Fitting an antibody to an acidic face of cofilin

A protein surface crowded with carboxylates is awkward to bind. Each acid that a partner covers loses its water and needs hydrogen bonds or a positive charge in return, while the few nonpolar side chains offer limited room for packing. This was the problem posed by a patch of helix, strand and loop on cofilin, an actin-binding protein, here from Saccharomyceta.

Target sequence: MSRSGVAVADESMKAFNDLKLGKKYKFVLYGLNDSKTEIIVKETSDAQDYDAFLEKLPEDDCLYAVYDFEYEIGGNEGKRSKIIFYTWSPDTAPVRAKMVYASSKDALRRALNGVSTDIQGTDFSEVAYESVLDRVSKGAGSH

Starting antibody Fv: VH: QVQLQQSGPELVRPGVSVKISCKGSGYDLATSLIHWVKQSHAESLEWIGVIFPGLDKINYNQKFKDKATMTVDISSSTAYLELARLTSEDSAIYYCARTGIFAGSFAYWGQGTLVTVSS VL: DIVMTQTPKFLLVSAGDKVTITCKASQSILVTLTWYQQKPGQSPKLLIYYASSRYTGVPDRFTGSGYGTDFTFTISTVQAEDLAVYFCQQGSNKPYTFGGGTKVEIK

Modelled complex:
């Protein structure tokens, strides 16, 4: 049970597994239903361009997201991928939305097995490709 | 409250360039996106593109990539749209716009800048 | 590009009439459909987002519905102040595209 009492909808878990196991989606956007009782899927996409993902982040509202983040390590090591979990909470979102999304995060995050990196974003610079790349390349095993 | 104030109307000859400004208030341009939209007549709206001021990233509608140049000056909270080599086809009202609660919808619009290209 | 086909192009109605406008997308956009109102001399105003969600301050006589490719916008009881051009817009894929507009006039 989450701190807020919010449940995770079955379709939310299915969409995550389709991204993680099925490679059907590049990203999934999650939010609360109108009654604030469940975390539901807002949108899914197989768009490969990271800017397409950034353009889906609302400027005046909160959401959660997962992204199948591909990146290269050095010239000879090829591509890697990690599943990133985002908490999007821009300063211009309503205070109540920021509070409800903060208290509901653990319900979703605990249900998502296989997420390697968590990112809190309040503006686009914090979730930009280069910022995420820095986090994923340095956070794991950084010296 | 978010406000977008555009520069005034332009009456120009074919072949010249024009630069339209969009000054924002009530938000931080460095953490926002700015979109531009063309309205050729009452029933014809076209998306020109989007600029991410804080990331120096720009995405143009391919139709406009050789016509339009989007820039920003974060210090003055002003976005710009430059239109090159104007023809009568470029006569339109040009809007700056921002999204809000839903990223696919424009919640905030400037008042529009009329560009008239006379021959 | 996703083509948005909006019908009808023009409506002449009386105050109190029901107005129905449809918008068809050339491929599925799920629910990423927006409706705008543009009164004479004004900028577009957001009425409906996510196909059916009313924006803040929008009267409940304005409704939207639809999923996938077929979308409907309704004014249940039109008022004189509703004289405007109405547009749909898809926000699913770049470039974002608009319907051709519906001019609503009140006789």

The prefixes H: and L: mark the antibody's heavy and light chains, each numbered sequentially, and residues without a prefix belong to cofilin. Every structure and every shift in binding came from computation, and none was checked by experiment. Each mutant was built on and compared with the reference, the best design up to that point.

The first mutant combined H:Phe52 to His with H:Thr99 to Ser, and it ranked far worse. In the second heavy-chain loop, the phenylalanine had rested against Leu54, Glu55 and Phe124, whereas the more polar histidine held no lasting contact. In the third loop, serine lost the threonine's hydrogen bond to Glu59. H:Leu33 and H:Leu55 also left Phe124. Either edit could have been responsible.

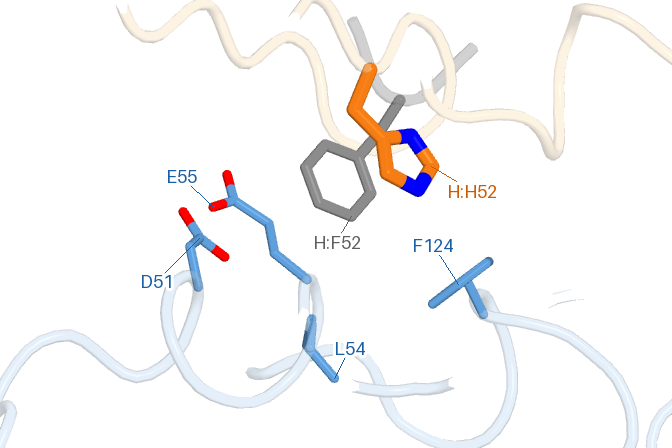
H:Phe52 to His near Asp51, Leu54, Glu55 and Phe124, with the old side chain in gray, the new one in orange and target residues in blue. Throughout, dashed lines are the polar contacts of just the one model drawn; a bond that most other predictions lack is treated as absent in the text.

H:Leu33 to Phe, in the first heavy-chain loop, was predicted to be harmful. The ring kept the backbone hydrogen bond to Glu59 and the contact with Phe124, but lay against Glu55 instead of Glu59. H:Phe52 lost Leu54 and Glu55, suggesting that the bulkier residue had displaced it.

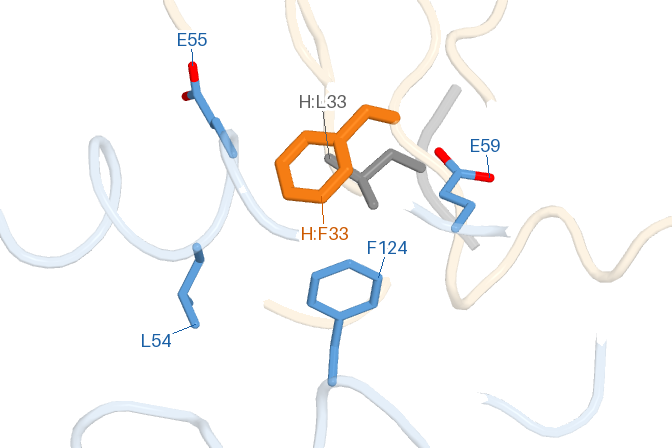
H:Leu33 to Phe near Leu54, Glu55, Glu59 and Phe124.

H:Gly100 to Leu was far inferior by the score. The glycine had formed backbone-to-backbone hydrogen bonds with Glu59 and Asp60, and with leucine the complex could not be modelled reliably. So close an approach of two main chains probably left little room for a branched side chain.

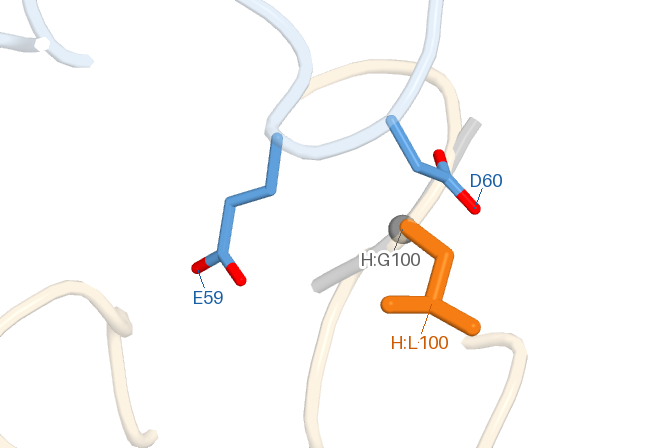
H:Gly100 to Leu beside Glu59 and Asp60.

Together, H:Gly100 to Ala, H:Phe102 to Leu and L:Ser92 to Arg ranked worse. Alanine preserved both backbone bonds and added packing on Asp60. The leucine only grazed Pro58, much as the phenylalanine had, and the arginine kept the backbone bond to Lys56. H:Thr99 lost its hydrogen bond to Glu59, but that could not be traced to one edit.

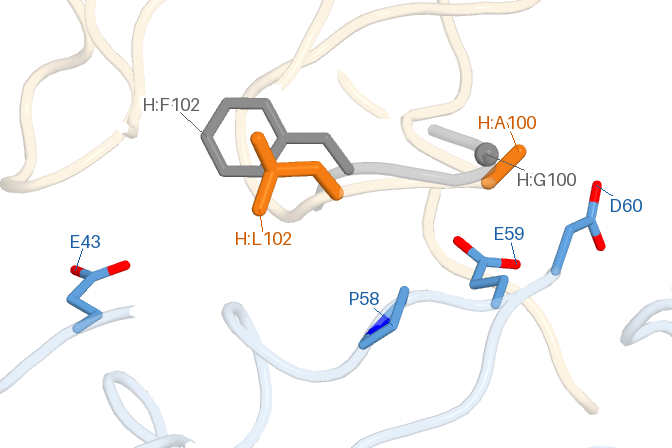
H:Gly100 to Ala and H:Phe102 to Leu near Glu43, Pro58, Glu59 and Asp60.

Pairing H:Ile101 to Asn with H:Ala103 to Asp was predicted to be very harmful. The isoleucine had lain against Asp60 and Asp61 and the alanine against Lys56, and the mutant had no trustworthy binding pose. Losing nonpolar contact and bringing another acid to an acidic surface were both plausible causes.

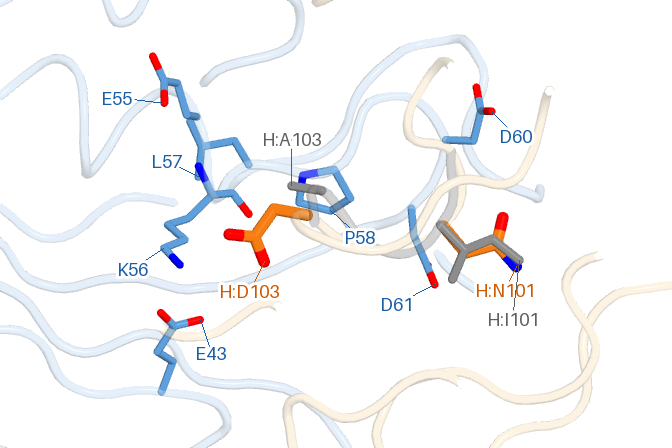
H:Ile101 to Asn and H:Ala103 to Asp near Glu55, Lys56, Pro58, Asp60 and Asp61.

H:Lys57 to Arg ranked better. The lysine had leaned on Asp51 while forming a salt bridge with Glu130. Arginine paired with Asp51 itself, and H:Asn59 gained a hydrogen bond to the same acid. As the charge was unchanged, the benefit probably came from the reach and multiple hydrogen-bond donors of the guanidinium group. This mutant became the reference.

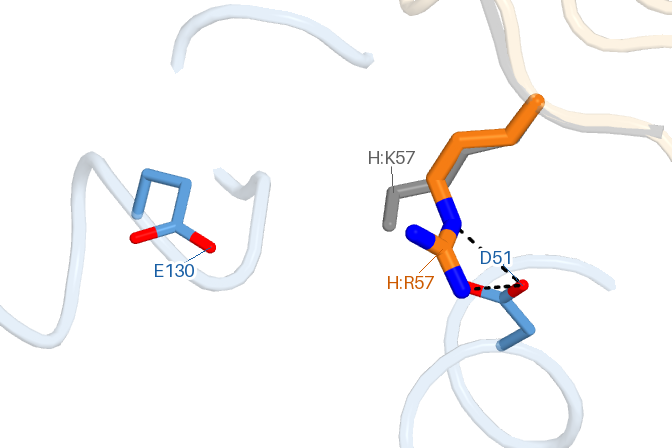
H:Lys57 to Arg with Asp51 and Glu130.

By the score, H:Gly100 to Lys was inferior. Lysine made a salt bridge with Asp60, but both of the glycine's backbone bonds disappeared, along with the bonds from H:Thr99 to Glu59 and L:Ser92 to Lys56. A complementary charge apparently did not compensate for disturbing the close fit of this loop.

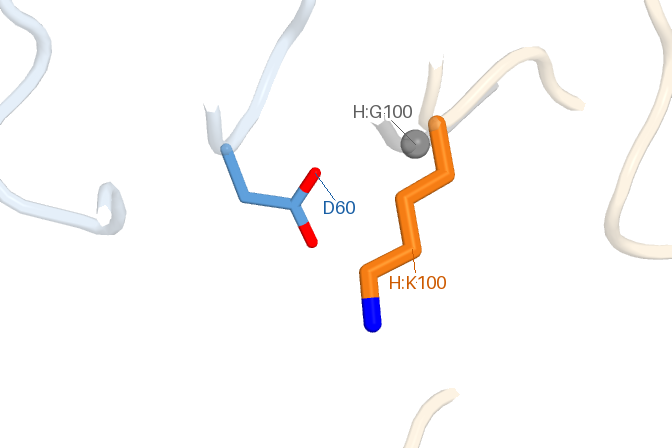
H:Gly100 to Lys beside Asp60.

The mutant carrying H:Phe52 to Leu and L:Thr32 to Tyr ranked far worse. Leucine reached Leu54 but neither Glu55 nor Phe124. In the first light-chain loop, tyrosine turned a glancing contact with Glu43 into packing and bonded to the Lys42 backbone, yet polar contacts with Asp49, Asp51 and Glu55 vanished elsewhere. Both replacements of H:Phe52 had thus given up Phe124, although neither was tested alone.

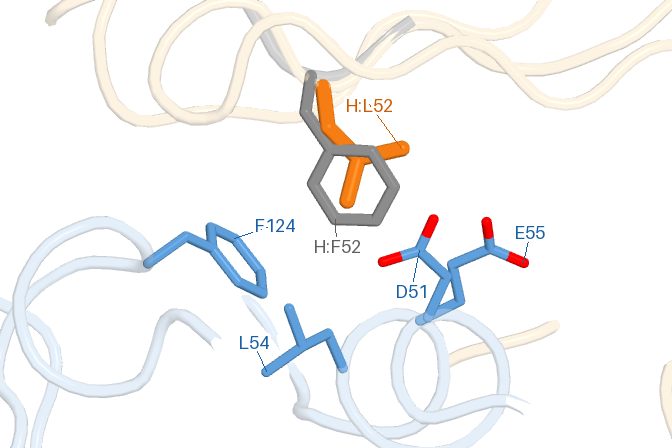
H:Phe52 to Leu near Asp51, Leu54, Glu55 and Phe124.

H:Leu33 to Lys with H:Ile101 to Leu was predicted to be helpful. Lysine gave up Phe124 but kept the other contacts at position 33, adding a salt bridge with Glu59 and hydrogen bonds to the backbone of Glu55 and Leu57. An ammonium group seemed well suited to this cluster of oxygens. H:Leu101 merely brushed Pro58 and Asp61, where isoleucine had packed on Asp60. The contacts pointed to the lysine, though the edits were not separated, and both passed into the new reference.

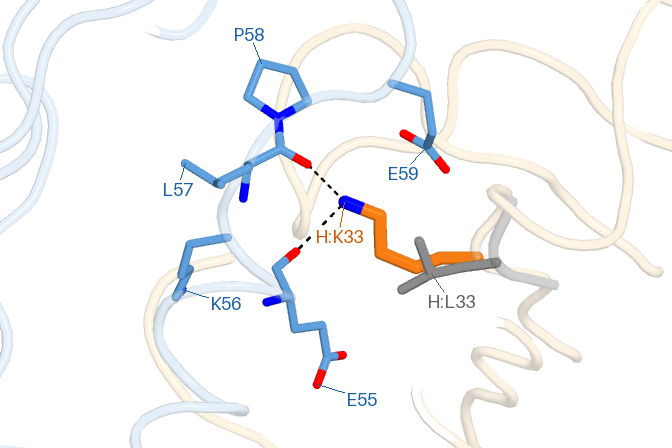
H:Leu33 to Lys beside target residues Glu55 through Glu59, with the old binder laid onto the new pose.

A mutant with H:Gly54 to Ile, H:Gly100 to Ala and H:Phe102 to Thr proved superior by the score. Isoleucine just reached Phe124, which the glycine had not, and threonine stayed on the fringe near Pro58. Alanine bonded to the backbone of both Glu59 and Asp60 and packed on Asp60. Having now appeared in one worse and one better mutant, it seemed to fit without being proven useful. All three edits joined the reference.

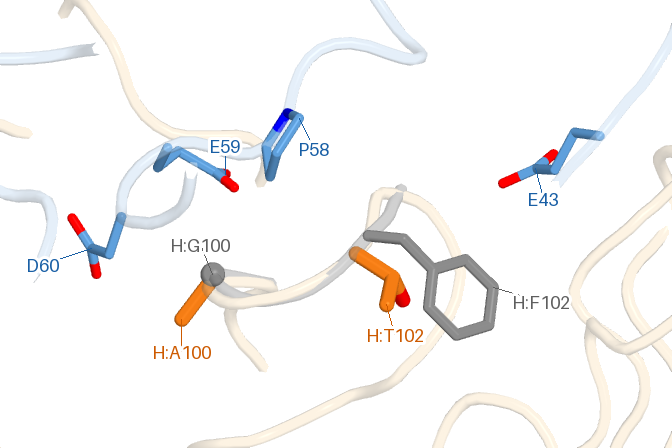
H:Gly100 to Ala and H:Phe102 to Thr near Glu43, Pro58, Glu59 and Asp60.

Combining H:Leu55 to Arg, L:Tyr50 to His and L:Ser52 to Glu was predicted to be strongly harmful. Arginine retained the packing on Asp51 and Leu54 and added salt bridges to Asp51 and Glu130. In the second light-chain loop, however, histidine traded the tyrosine's hydrogen bond to Glu43 for one to Lys42, and glutamate lost the serine's bond to Asp34. H:Thr99 also released Glu59. Repulsion between the new glutamate and Asp34 may have contributed.

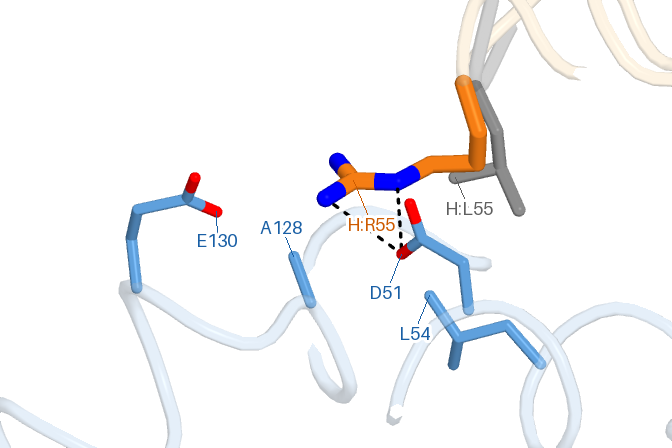
H:Leu55 to Arg near Asp51, Leu54, Ala128 and Glu130.

H:Leu101 to Ile with L:Ser92 to Thr ranked about level with the reference and was not kept. Isoleucine touched Asp61 more lightly than leucine had, and threonine preserved the backbone bond to Lys56. L:Tyr50 lost its bond to Glu43 without evident cost.

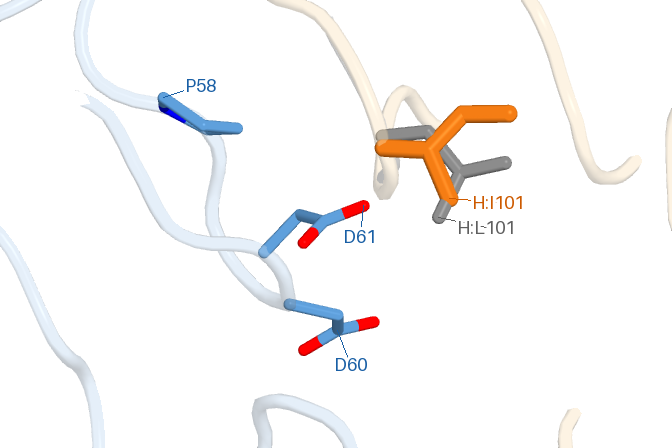
H:Leu101 to Ile near Pro58, Asp60 and Asp61.

The edits H:Leu55 to Tyr, H:Arg98 to Phe and L:Leu30 to His made a mutant far inferior by the score. Tyrosine added contact with Phe124, and histidine moved from Glu43 to Val41 and Thr44, hydrogen bonding to the latter. Phenylalanine, though, replaced neither the arginine's packing on Glu59 nor its salt bridge with Asp60, and H:Lys33 lost part of its hold on Glu59. Removing a cation from this acidic loop was the likeliest explanation.

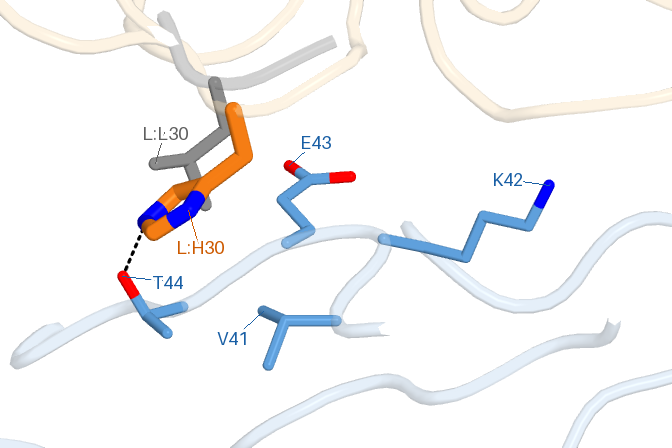
L:Leu30 to His beside Val41, Lys42, Glu43 and Thr44.

On its own, L:Ser92 to Thr was predicted to be harmless but no improvement, so the reference stood. This third-loop position bonded to Lys56 through its backbone, which probably explained the tolerance. The bond from L:Tyr50 to Glu43 was again lost.

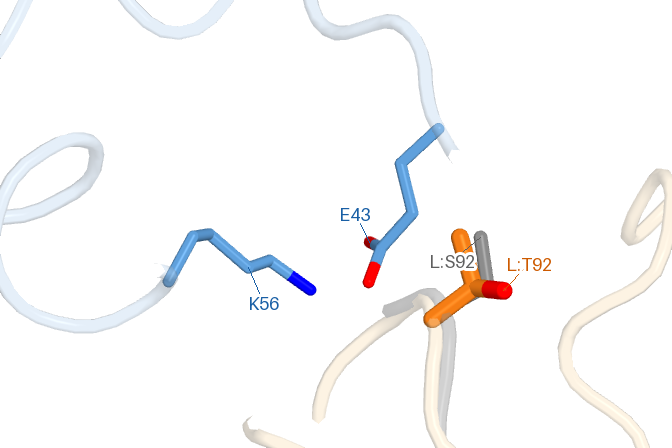
L:Ser92 to Thr with Glu43 and Lys56.

With H:Asn59 to Thr, H:Thr102 to Arg and L:Val31 to Leu, the design ranked worse. Position 59 lost only a faint contact with Glu55, the arginine gained a salt bridge with Asp61, and leucine lay against Lys42 as valine had. These contacts did not explain the decline.

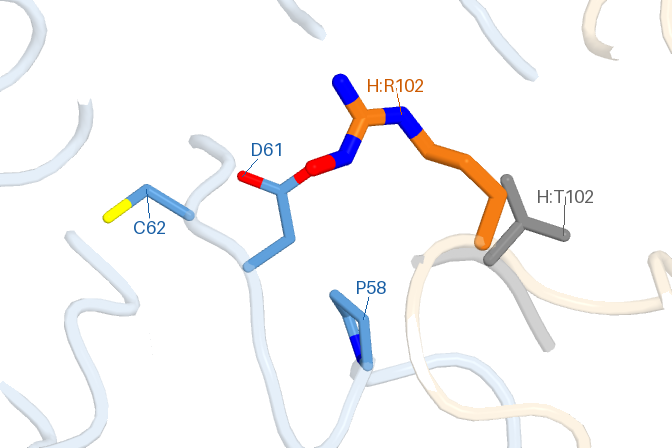
H:Thr102 to Arg near Pro58, Asp61 and Cys62.

The best design overall was the tenth mutant, which ranked far better than the start and had a confidently predicted interface. Its accumulated edits were H:Leu33 to Lys, H:Gly54 to Ile, H:Lys57 to Arg, H:Gly100 to Ala, H:Ile101 to Leu and H:Phe102 to Thr.

Final sequences: VH: QVQLQQSGPELVRPGVSVKISCKGSGYDLATSKIHWVKQSHAESLEWIGVIFPILDRINYNQKFKDKATMTVDISSSTAYLELARLTSEDSAIYYCARTALTAGSFAYWGQGTLVTVSS VL: DIVMTQTPKFLLVSAGDKVTITCKASQSILVTLTWYQQKPGQSPKLLIYYASSRYTGVPDRFTGSGYGTDFTFTISTVQAEDLAVYFCQQGSNKPYTFGGGTKVEIK

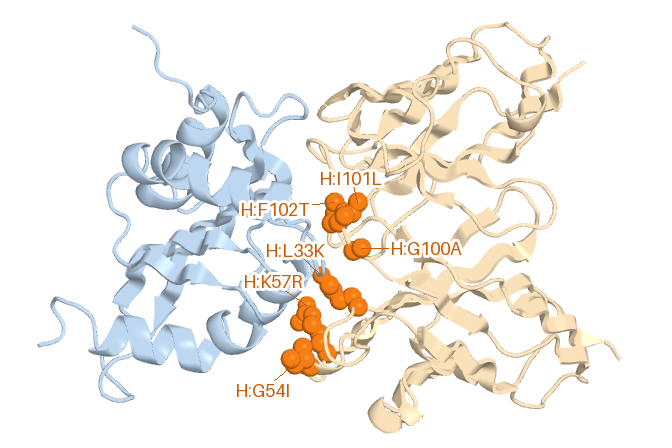
The whole final complex, with cofilin in pale blue, the antibody in pale orange and side chains that differ from the start as orange spheres.

The predictions favored positive charges at particular places along the acidic stretch from Asp49 to Asp61: lysine at H:33 for Glu59 and nearby backbone oxygens, arginine at H:57 for the acids around Asp51, and the original H:Arg98 for Asp60. They also appeared to favor an aromatic ring at H:52 against Phe124, threonine at H:99 for Glu59, glycine or alanine at H:100 to preserve backbone pairing, and leucine or isoleucine at H:101. The light chain supported this core with L:Lys94 on Glu55, backbone bonds from L:Gly91 and L:Ser92 to Lys56, and hydrogen bonds from L:Ser52 and L:Ser53 to Asp34.

The clearest things to avoid in these models were a large side chain at H:100 and phenylalanine at H:33. New acids at H:103 and L:52 were suspect too, though tested only alongside other edits. Extra salt bridges did not guarantee a better prediction, and the favored designs added charge pairing while keeping the backbone bonds to Glu59 and Asp60.